Side-chain swaps in a nanobody modelled against a RelE/ParE family toxin

The starting design was a nanobody of 118 residues, set against a mostly helical face of a type II toxin-antitoxin system RelE/ParE family toxin from a Xanthomonadales bacterium. All structures were computed, and every effect on binding is a judgement drawn from the predicted interface, not a measurement. Residues are numbered sequentially along each chain, without an antibody numbering scheme.

Target sequence: MKVEITESAQADLEHGADYYLGAGGLALANRFVDDFERCLGLVASHPEIGSRWVARSRRLPLRQFPYSVVYRIDPEFVLILAIAHHRRDPTDIEKGLPT

Starting nanobody: QVQLVESGGGLVQPGGSLRLSCVASGFTFDIARYNWFRQAPGKEREFVAGVLWYANYIYYADSVKGRFTVSRDDAKNTVYLQMNSLKPEDTGVYYCKRDEPIRGYTLWGQGTQVTVSS

This is the structural model for those sequences.
Amino acid sequence: MKVEITESAQADLEHGADYYLGAGGLALANRFVDDFERCLGLVASHPEIGSRWVARSRRLPLRQFPYSVVYRIDPEFVLILAIAHHRRDPTDIEKGLPT
Amino acid sequence: QVQLVESGGGLVQPGGSLRLSCVASGFTFDIARYNWFRQAPGKEREFVAGVLWYANYIYYADSVKGRFTVSRDDAKNTVYLQMNSLKPEDTGVYYCKRDEPIRGYTLWGQGTQVTVSS
């Protein structure tokens, strides 16, 4: 299934990667991006793999980092809506999702 | 058919500048990484800089940080490497590599020669 990424999710990825770059250098930032891309592969192959979540979304946690991929299944593609730190309030994330 | 074509290499004096281009054609899948690598004679290919095409995240090897800049032109499907303050140790063949992590596809360009000598 095709995967598409919203501008909000692109910004989340950039922000997360920049955080880990500052914390542990390029190697750590690359591990974060690799883990995210692993999740993209999983949702592309198995769209229903994530747990049901707010606003008709699904959530799949990263393996090595305290973030989850928030996504929605559309008939033709999987839409990545956010890359959310586990401590973020779901209502804050929900208000940022497209209608 | 998909292709990566590098250009912009050449001979330059130390302290000079070059801009490399990597033109990607035939791709319809945006979940990709574009990375620049270089290889000096007798050495292994080494990472230089890259970009996540599906996001605004650009990253650099320590040896080029502050001297090299990656940029992109979405309309031309092109990734650029602006190389400033060039040093003899920057000499090598520069390759563009495109990875599609979801599909497991990797493609290398043919490379472009950069020579920095006095």

The binder's CDR2 lay across the helices, with Tyr54 packed among target Ile5, Leu13, Phe36 and Glu37 and hydrogen-bonded to Glu37 and, through a backbone bond, to Gln10. Nearby, binder Leu52 met target Val33, Ala55 met Gln10, Tyr57 met Ala17, and both Tyr59 and framework Phe47 met Leu26. In CDR1, Ile31 touched target Ile5, while Arg33 formed salt bridges with target Asp34 and Glu37. In CDR3, Pro101 rested on target Glu37, and Ile102 on target Val3 and Leu40.

With F29S/W53L, the predicted hold of the binder on the target tightened. Neither position, in CDR1 and CDR2 respectively, made steady contact with the target before or after, although binder Tyr57 gained packing against target Glu14. Removing these aromatic side chains may have let the loops settle differently, but the contacts do not explain the gain. This became the best design so far, and both swaps were carried forward.

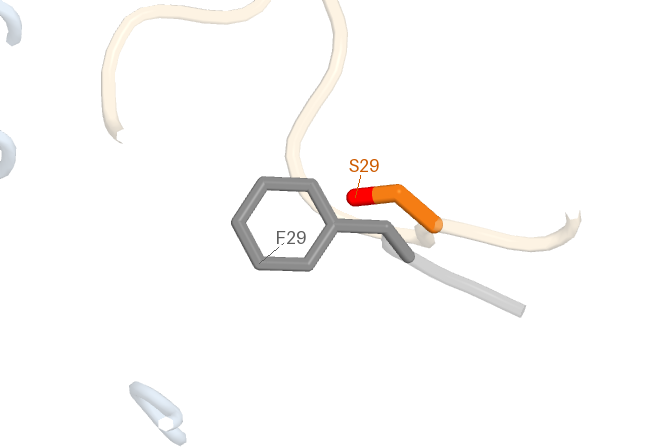
The F29S swap, with no target residue near enough to draw; close-ups show the old side chain in gray, the new in orange and target residues in blue. The close-ups each come from a single predicted structure, whose polar contacts are dashed; some don't hold up in repeat predictions, and the text doesn't count them.

The sequence containing Y54F/Y57R/Y59F was predicted to bind far more loosely than the best design so far. In CDR2, Phe54 kept the tyrosine's packing but, lacking a hydroxyl, lost the hydrogen bond to target Glu37. Arg57 left target Glu14 and Ala17 for a salt bridge with Asp18, and Phe59 added target Ala29 to its contact with Leu26. The new contacts apparently did not repay what was lost, and the swaps were dropped.

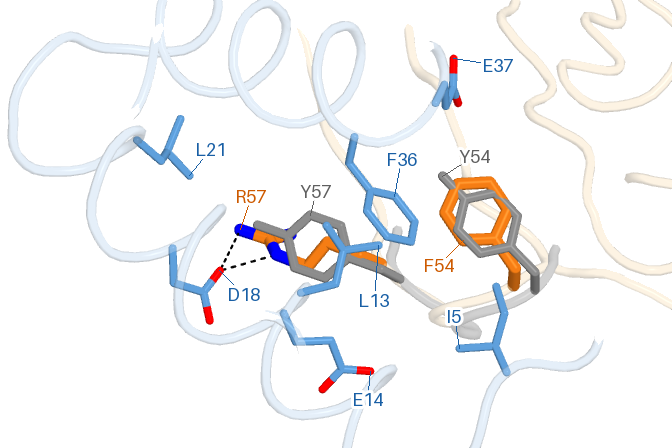
Y54F and Y57R, with target Leu13, Glu14, Asp18 and Glu37 among the residues drawn.

Y54T/A55H probably impaired binding severely, according to the prediction. The binder could no longer be placed on the target with confidence. Threonine is too short to fill the space that binder Tyr54 occupied, and histidine may have crowded target Gln10, where Ala55 had fitted. Either could account for the loss.

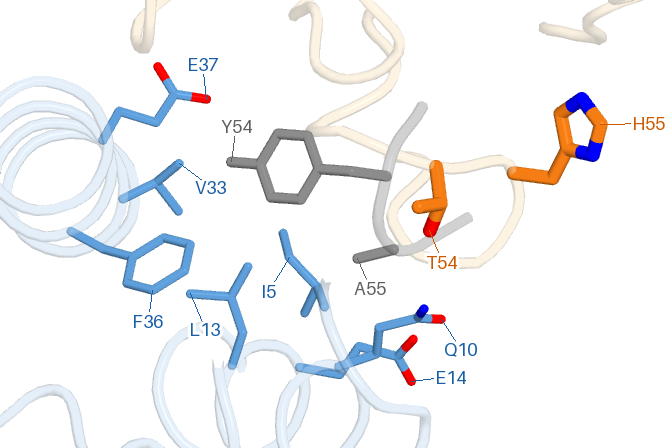
Y54T and A55H, laid onto the earlier pose beside target Gln10, Leu13, Phe36 and Glu37.

Judged against the best design so far, the A55R/P101Y variant's predicted hold was far looser. No reliable arrangement of the complex emerged. Both swaps put large side chains where compact ones had rested on the target, Ala55 on Gln10 and Pro101 on Glu37. Crowding is a plausible cause, though it cannot be assigned to either site.

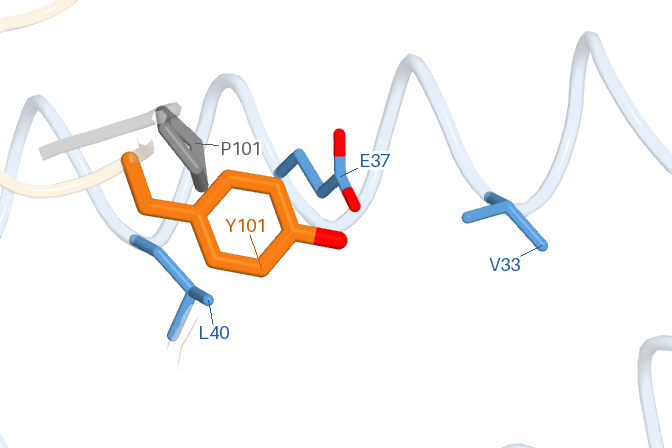
P101Y, laid onto the earlier pose beside target Val33, Glu37 and Leu40.

With R33K/N56H/I102N, the modelled hold loosened. Binder Lys33 preserved the salt bridges to target Asp34 and Glu37 but lost the arginine's packing on target Val33. His56 in CDR2, like the asparagine before it, only grazed the target. At the CDR3 position, Ile102 had packed against target Val3, Leu40 and Ala44, whereas Asn102 merely brushed them. A polar amide suits such a nonpolar patch poorly, which may explain part of the decline.

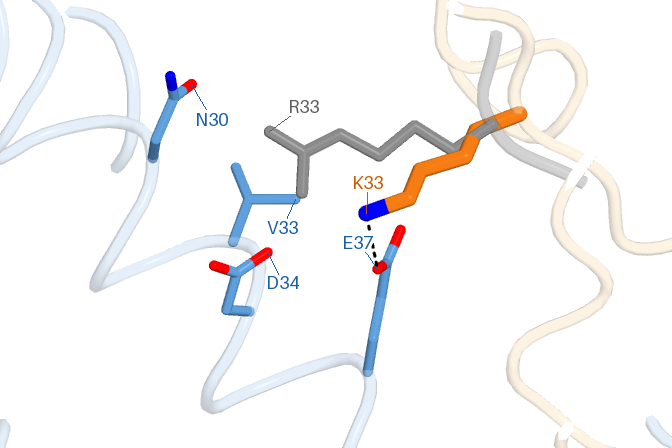
R33K, with target Asn30, Val33, Asp34 and Glu37.

The sequence containing N56H/P101N was predicted to bind about as tightly as the best design so far, and did not replace it. Binder position 56 still only skimmed target Glu14. Asn101 exchanged the proline's packing on target Glu37 for a hydrogen bond to it, while binder Tyr57 lost contact with target Glu14. The apparent tolerance of His56 suggests that the preceding design suffered mainly from its other swaps.

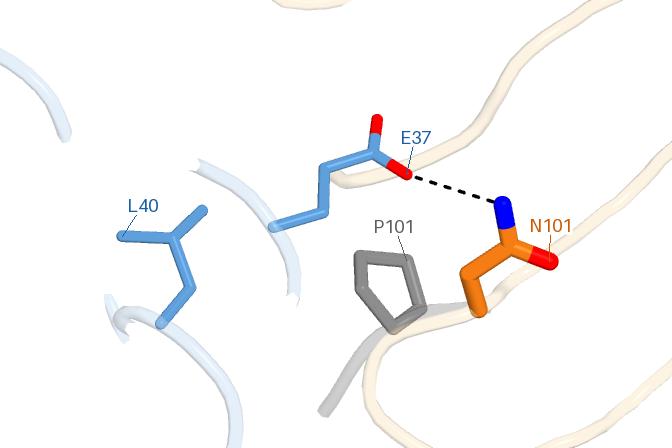
P101N, with target Glu37 and Leu40.

R33I/Y57L/P101A was expected to impair binding greatly. The model found no convincing position for the binder. Isoleucine could not replace the charge that binder Arg33 offered to target Asp34 and Glu37. Leu57 and Ala101 also offered less surface than the tyrosine and proline they replaced, so several losses may have combined.

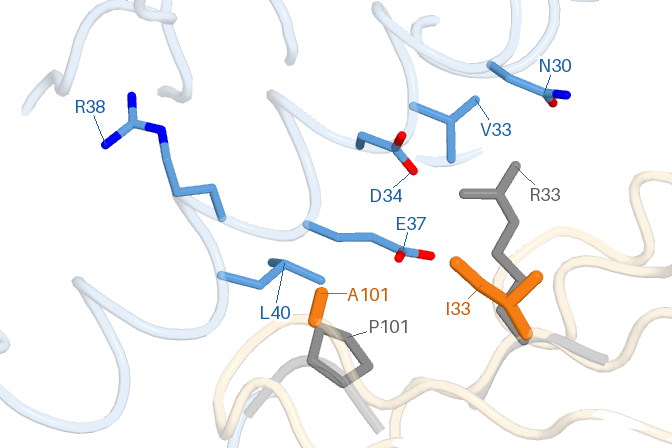
R33I and P101A, laid onto the earlier pose beside target Val33, Asp34, Glu37 and Leu40.

Against the best design so far, the computed hold of the R33Q/Y54F variant was much looser. Its placement was uncertain, so no new contacts could be trusted. Glutamine lacks the charge of binder Arg33, and phenylalanine the hydroxyl of Tyr54. Both original groups had engaged target Glu37, and removing them together probably left that carboxylate short of partners.

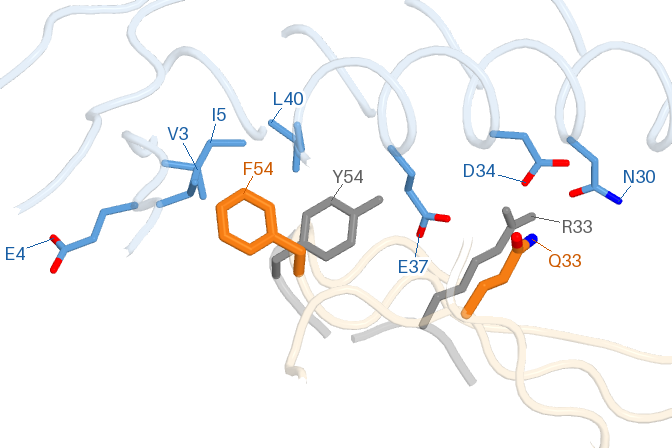
Y54F and R33Q, with target Ile5, Asp34, Glu37 and Leu40 among the residues drawn.

With L52I/P101F, the predicted hold loosened sharply. Binder Ile52 kept the leucine's contact with target Val33 and added Leu13, while Phe101 packed on target Glu37 as the proline had. These contacts do not explain the loss. Branching close to the backbone at position 52, or bulk and lost rigidity at position 101, may have strained the loops.

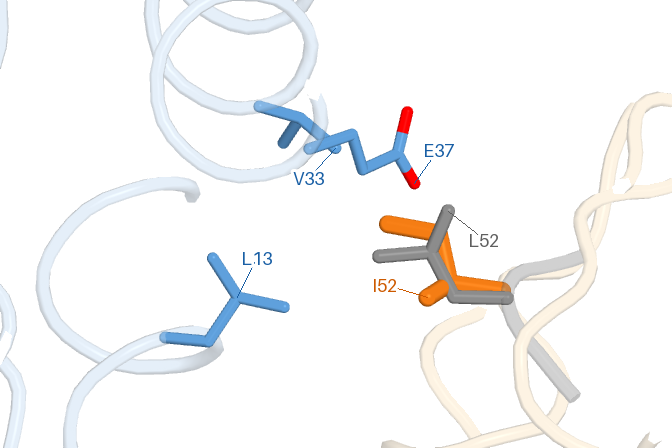
L52I, with target Leu13, Val33 and Glu37.

The sequence containing R33N/Y57E bound far more loosely in the prediction. It had no dependable position on the target. The short, neutral Asn33 could not reproduce the binder's salt bridges, and Glu57 put a negative charge where the tyrosine had lain, near target Glu14 and Asp18. Both swaps probably made the binder a poorer match for this acidic surface.

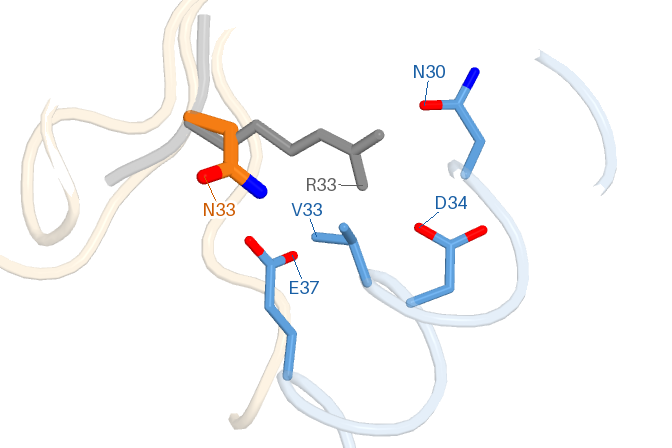
R33N, laid onto the earlier pose beside target Asn30, Val33, Asp34 and Glu37.

Y59T/I102F probably weakened binding greatly, as modelled. Binder Thr59 still touched target Leu26, though with a much smaller side chain. Phe102 kept target Leu40 and Ala44 and gained Gly41, but lost Val3 on the target's strand. Nonpolar character alone may not suffice at position 102, although the smaller residue at 59 could equally have been responsible.

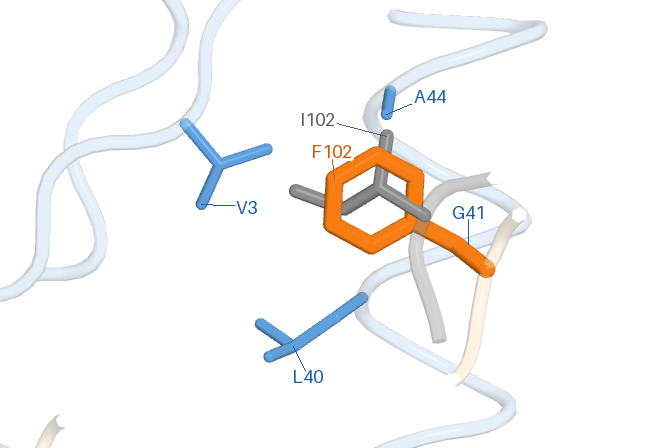
I102F, with target Val3, Leu40, Gly41 and Ala44.

Compared with the best design so far, the L52T/Y54L variant had a far looser predicted hold. The model could not settle on how the chains met. Both swaps shrank CDR2 side chains that had covered nonpolar target residues, Leu52 on Val33 and Tyr54 on Ile5, Leu13 and Phe36. The centre of the interface was probably left underfilled, and without its hydroxyl for target Glu37.

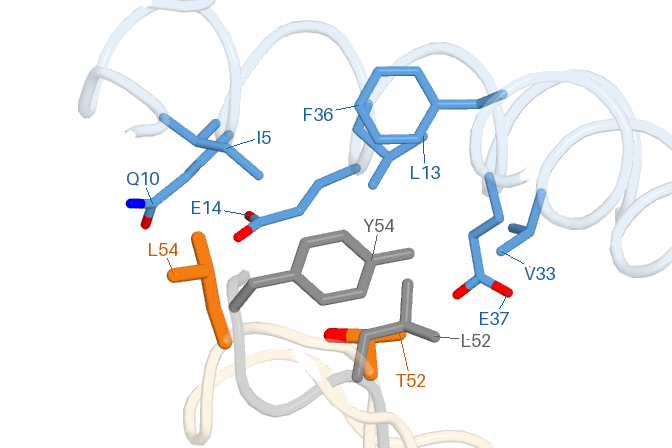
Y54L and L52T, laid onto the earlier pose beside target Ile5, Leu13, Val33, Phe36 and Glu37.

With R33S/Y59R/I102R, the computed hold slackened greatly. Binder Ser33 made a hydrogen bond to target Glu37 in place of the salt bridges. Arg59 left target Leu26 to hydrogen-bond with Asn30, and Arg102 lost target Leu40 while touching Lys2, Val3 and Ala44. Neither new arginine formed a salt bridge, which suggests that positive charge helps on this face only where it meets an acid.

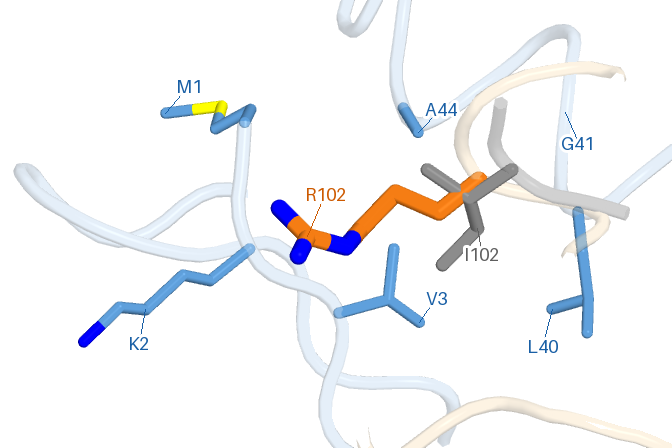
I102R, with target Lys2, Val3, Leu40 and Ala44 among the residues drawn.

The sequence containing Y54G/P101Y was predicted to bind much more loosely. No trustworthy complex was obtained. Glycine removed the binder's side chain from the hollow lined by target Ile5, Leu13 and Phe36, while Tyr101 added bulk beside target Glu37. The emptied hollow is a likely cause, but P101Y had also appeared in an earlier design that lost ground.

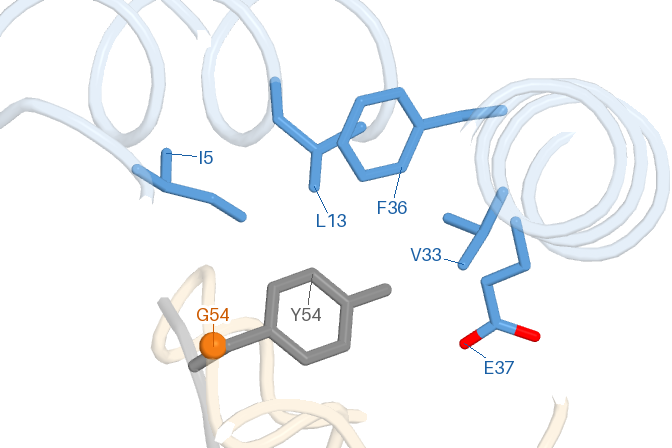
Y54G, with target Ile5, Leu13, Val33, Phe36 and Glu37.

Y54L/N56D/Y59F was expected to impair binding badly. Binder Leu54 packed on target Ile5, Phe36 and Leu40, but lost Leu13 and Glu37, including the hydrogen bond. Asp56 lost the asparagine's faint contact with target Glu14, perhaps through charge repulsion. Phe59 reached target Ala29 and Val33 as well as Leu26, while binder Ile31 moved from target Ile5 to Val3 and Ile102 lost Val3. The packing thus shifted, apparently without making up for the tyrosine at 54.

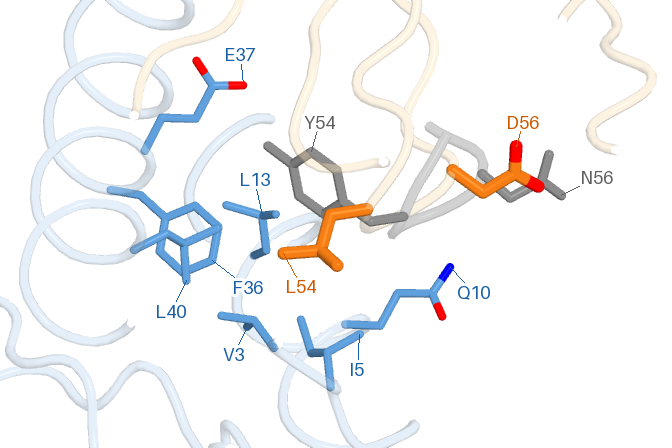
Y54L and N56D, with target Ile5, Leu13, Phe36, Glu37 and Leu40 among the residues drawn.

Judged against the best design so far, the Y57W/E100D/R103T variant's predicted hold was firmer. Binder Tyr57 had touched target Glu14 and Ala17. Trp57 gave up Glu14, kept Ala17, extended across target Leu26, Ala29 and Val33, and hydrogen-bonded to Asp18. An indole suits this site, offering a broad nonpolar face and an NH donor. CDR3 positions 100 and 103 made no steady contact before or after, so the tryptophan is the likeliest source of the gain, though it was not tested alone. All three swaps were kept.

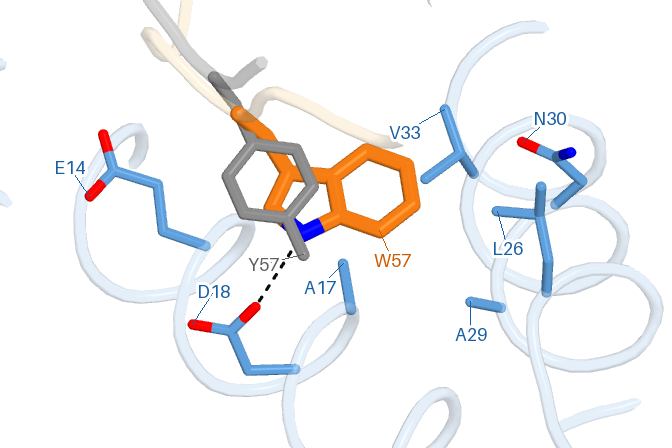
Y57W, with target Ala17, Asp18, Leu26, Ala29 and Val33 among the residues drawn.

This design, carrying F29S/W53L/Y57W/E100D/R103T, was the best overall. It was predicted to bind better than the starting nanobody, and its interface was modelled with confidence.

Final nanobody: QVQLVESGGGLVQPGGSLRLSCVASGFTSDIARYNWFRQAPGKEREFVAGVLLYANWIYYADSVKGRFTVSRDDAKNTVYLQMNSLKPEDTGVYYCKRDDPITGYTLWGQGTQVTVSS

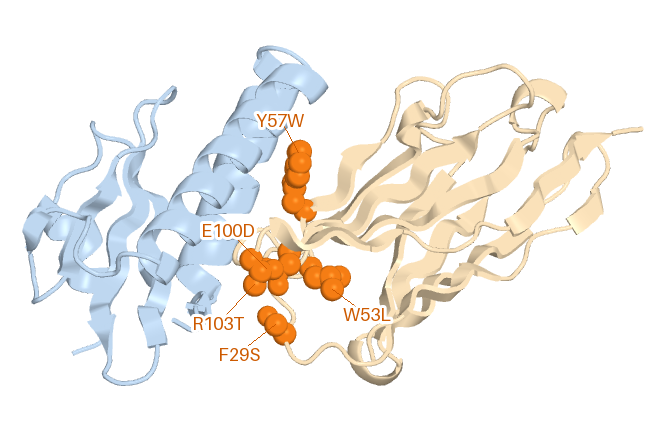
The final complex, with the target in pale blue, the binder in pale orange and side chains that differ from the start as orange spheres.

For this target, the predictions favored a binder that covered the nonpolar patches while pairing with the acids beside them. At binder position 54 they favored tyrosine, with its ring against target Ile5, Leu13 and Phe36 and its hydroxyl available to Glu37. At 33 they favored arginine, bridging target Asp34 and Glu37, and at 57 tryptophan, spanning the surface from target Ala17 to Val33 and bonding to Asp18. Supporting contacts came from binder Leu52 on target Val33, Ile31 on Ile5, Phe47 and Tyr59 on Leu26, and Ile102 on Val3, Leu40 and Ala44. Position 101 accepted proline or asparagine, and 56 asparagine or histidine.

Because the swaps came in groups, the warnings are inferences. The predictions disfavored replacing binder Tyr54 or Arg33, even conservatively, adding bulk at 55 or aromatic rings at 101, and placing acids at 56 or 57 near the target's own. They also disfavored giving up the aliphatic fit of binder Ile102 for a polar, charged or aromatic side chain.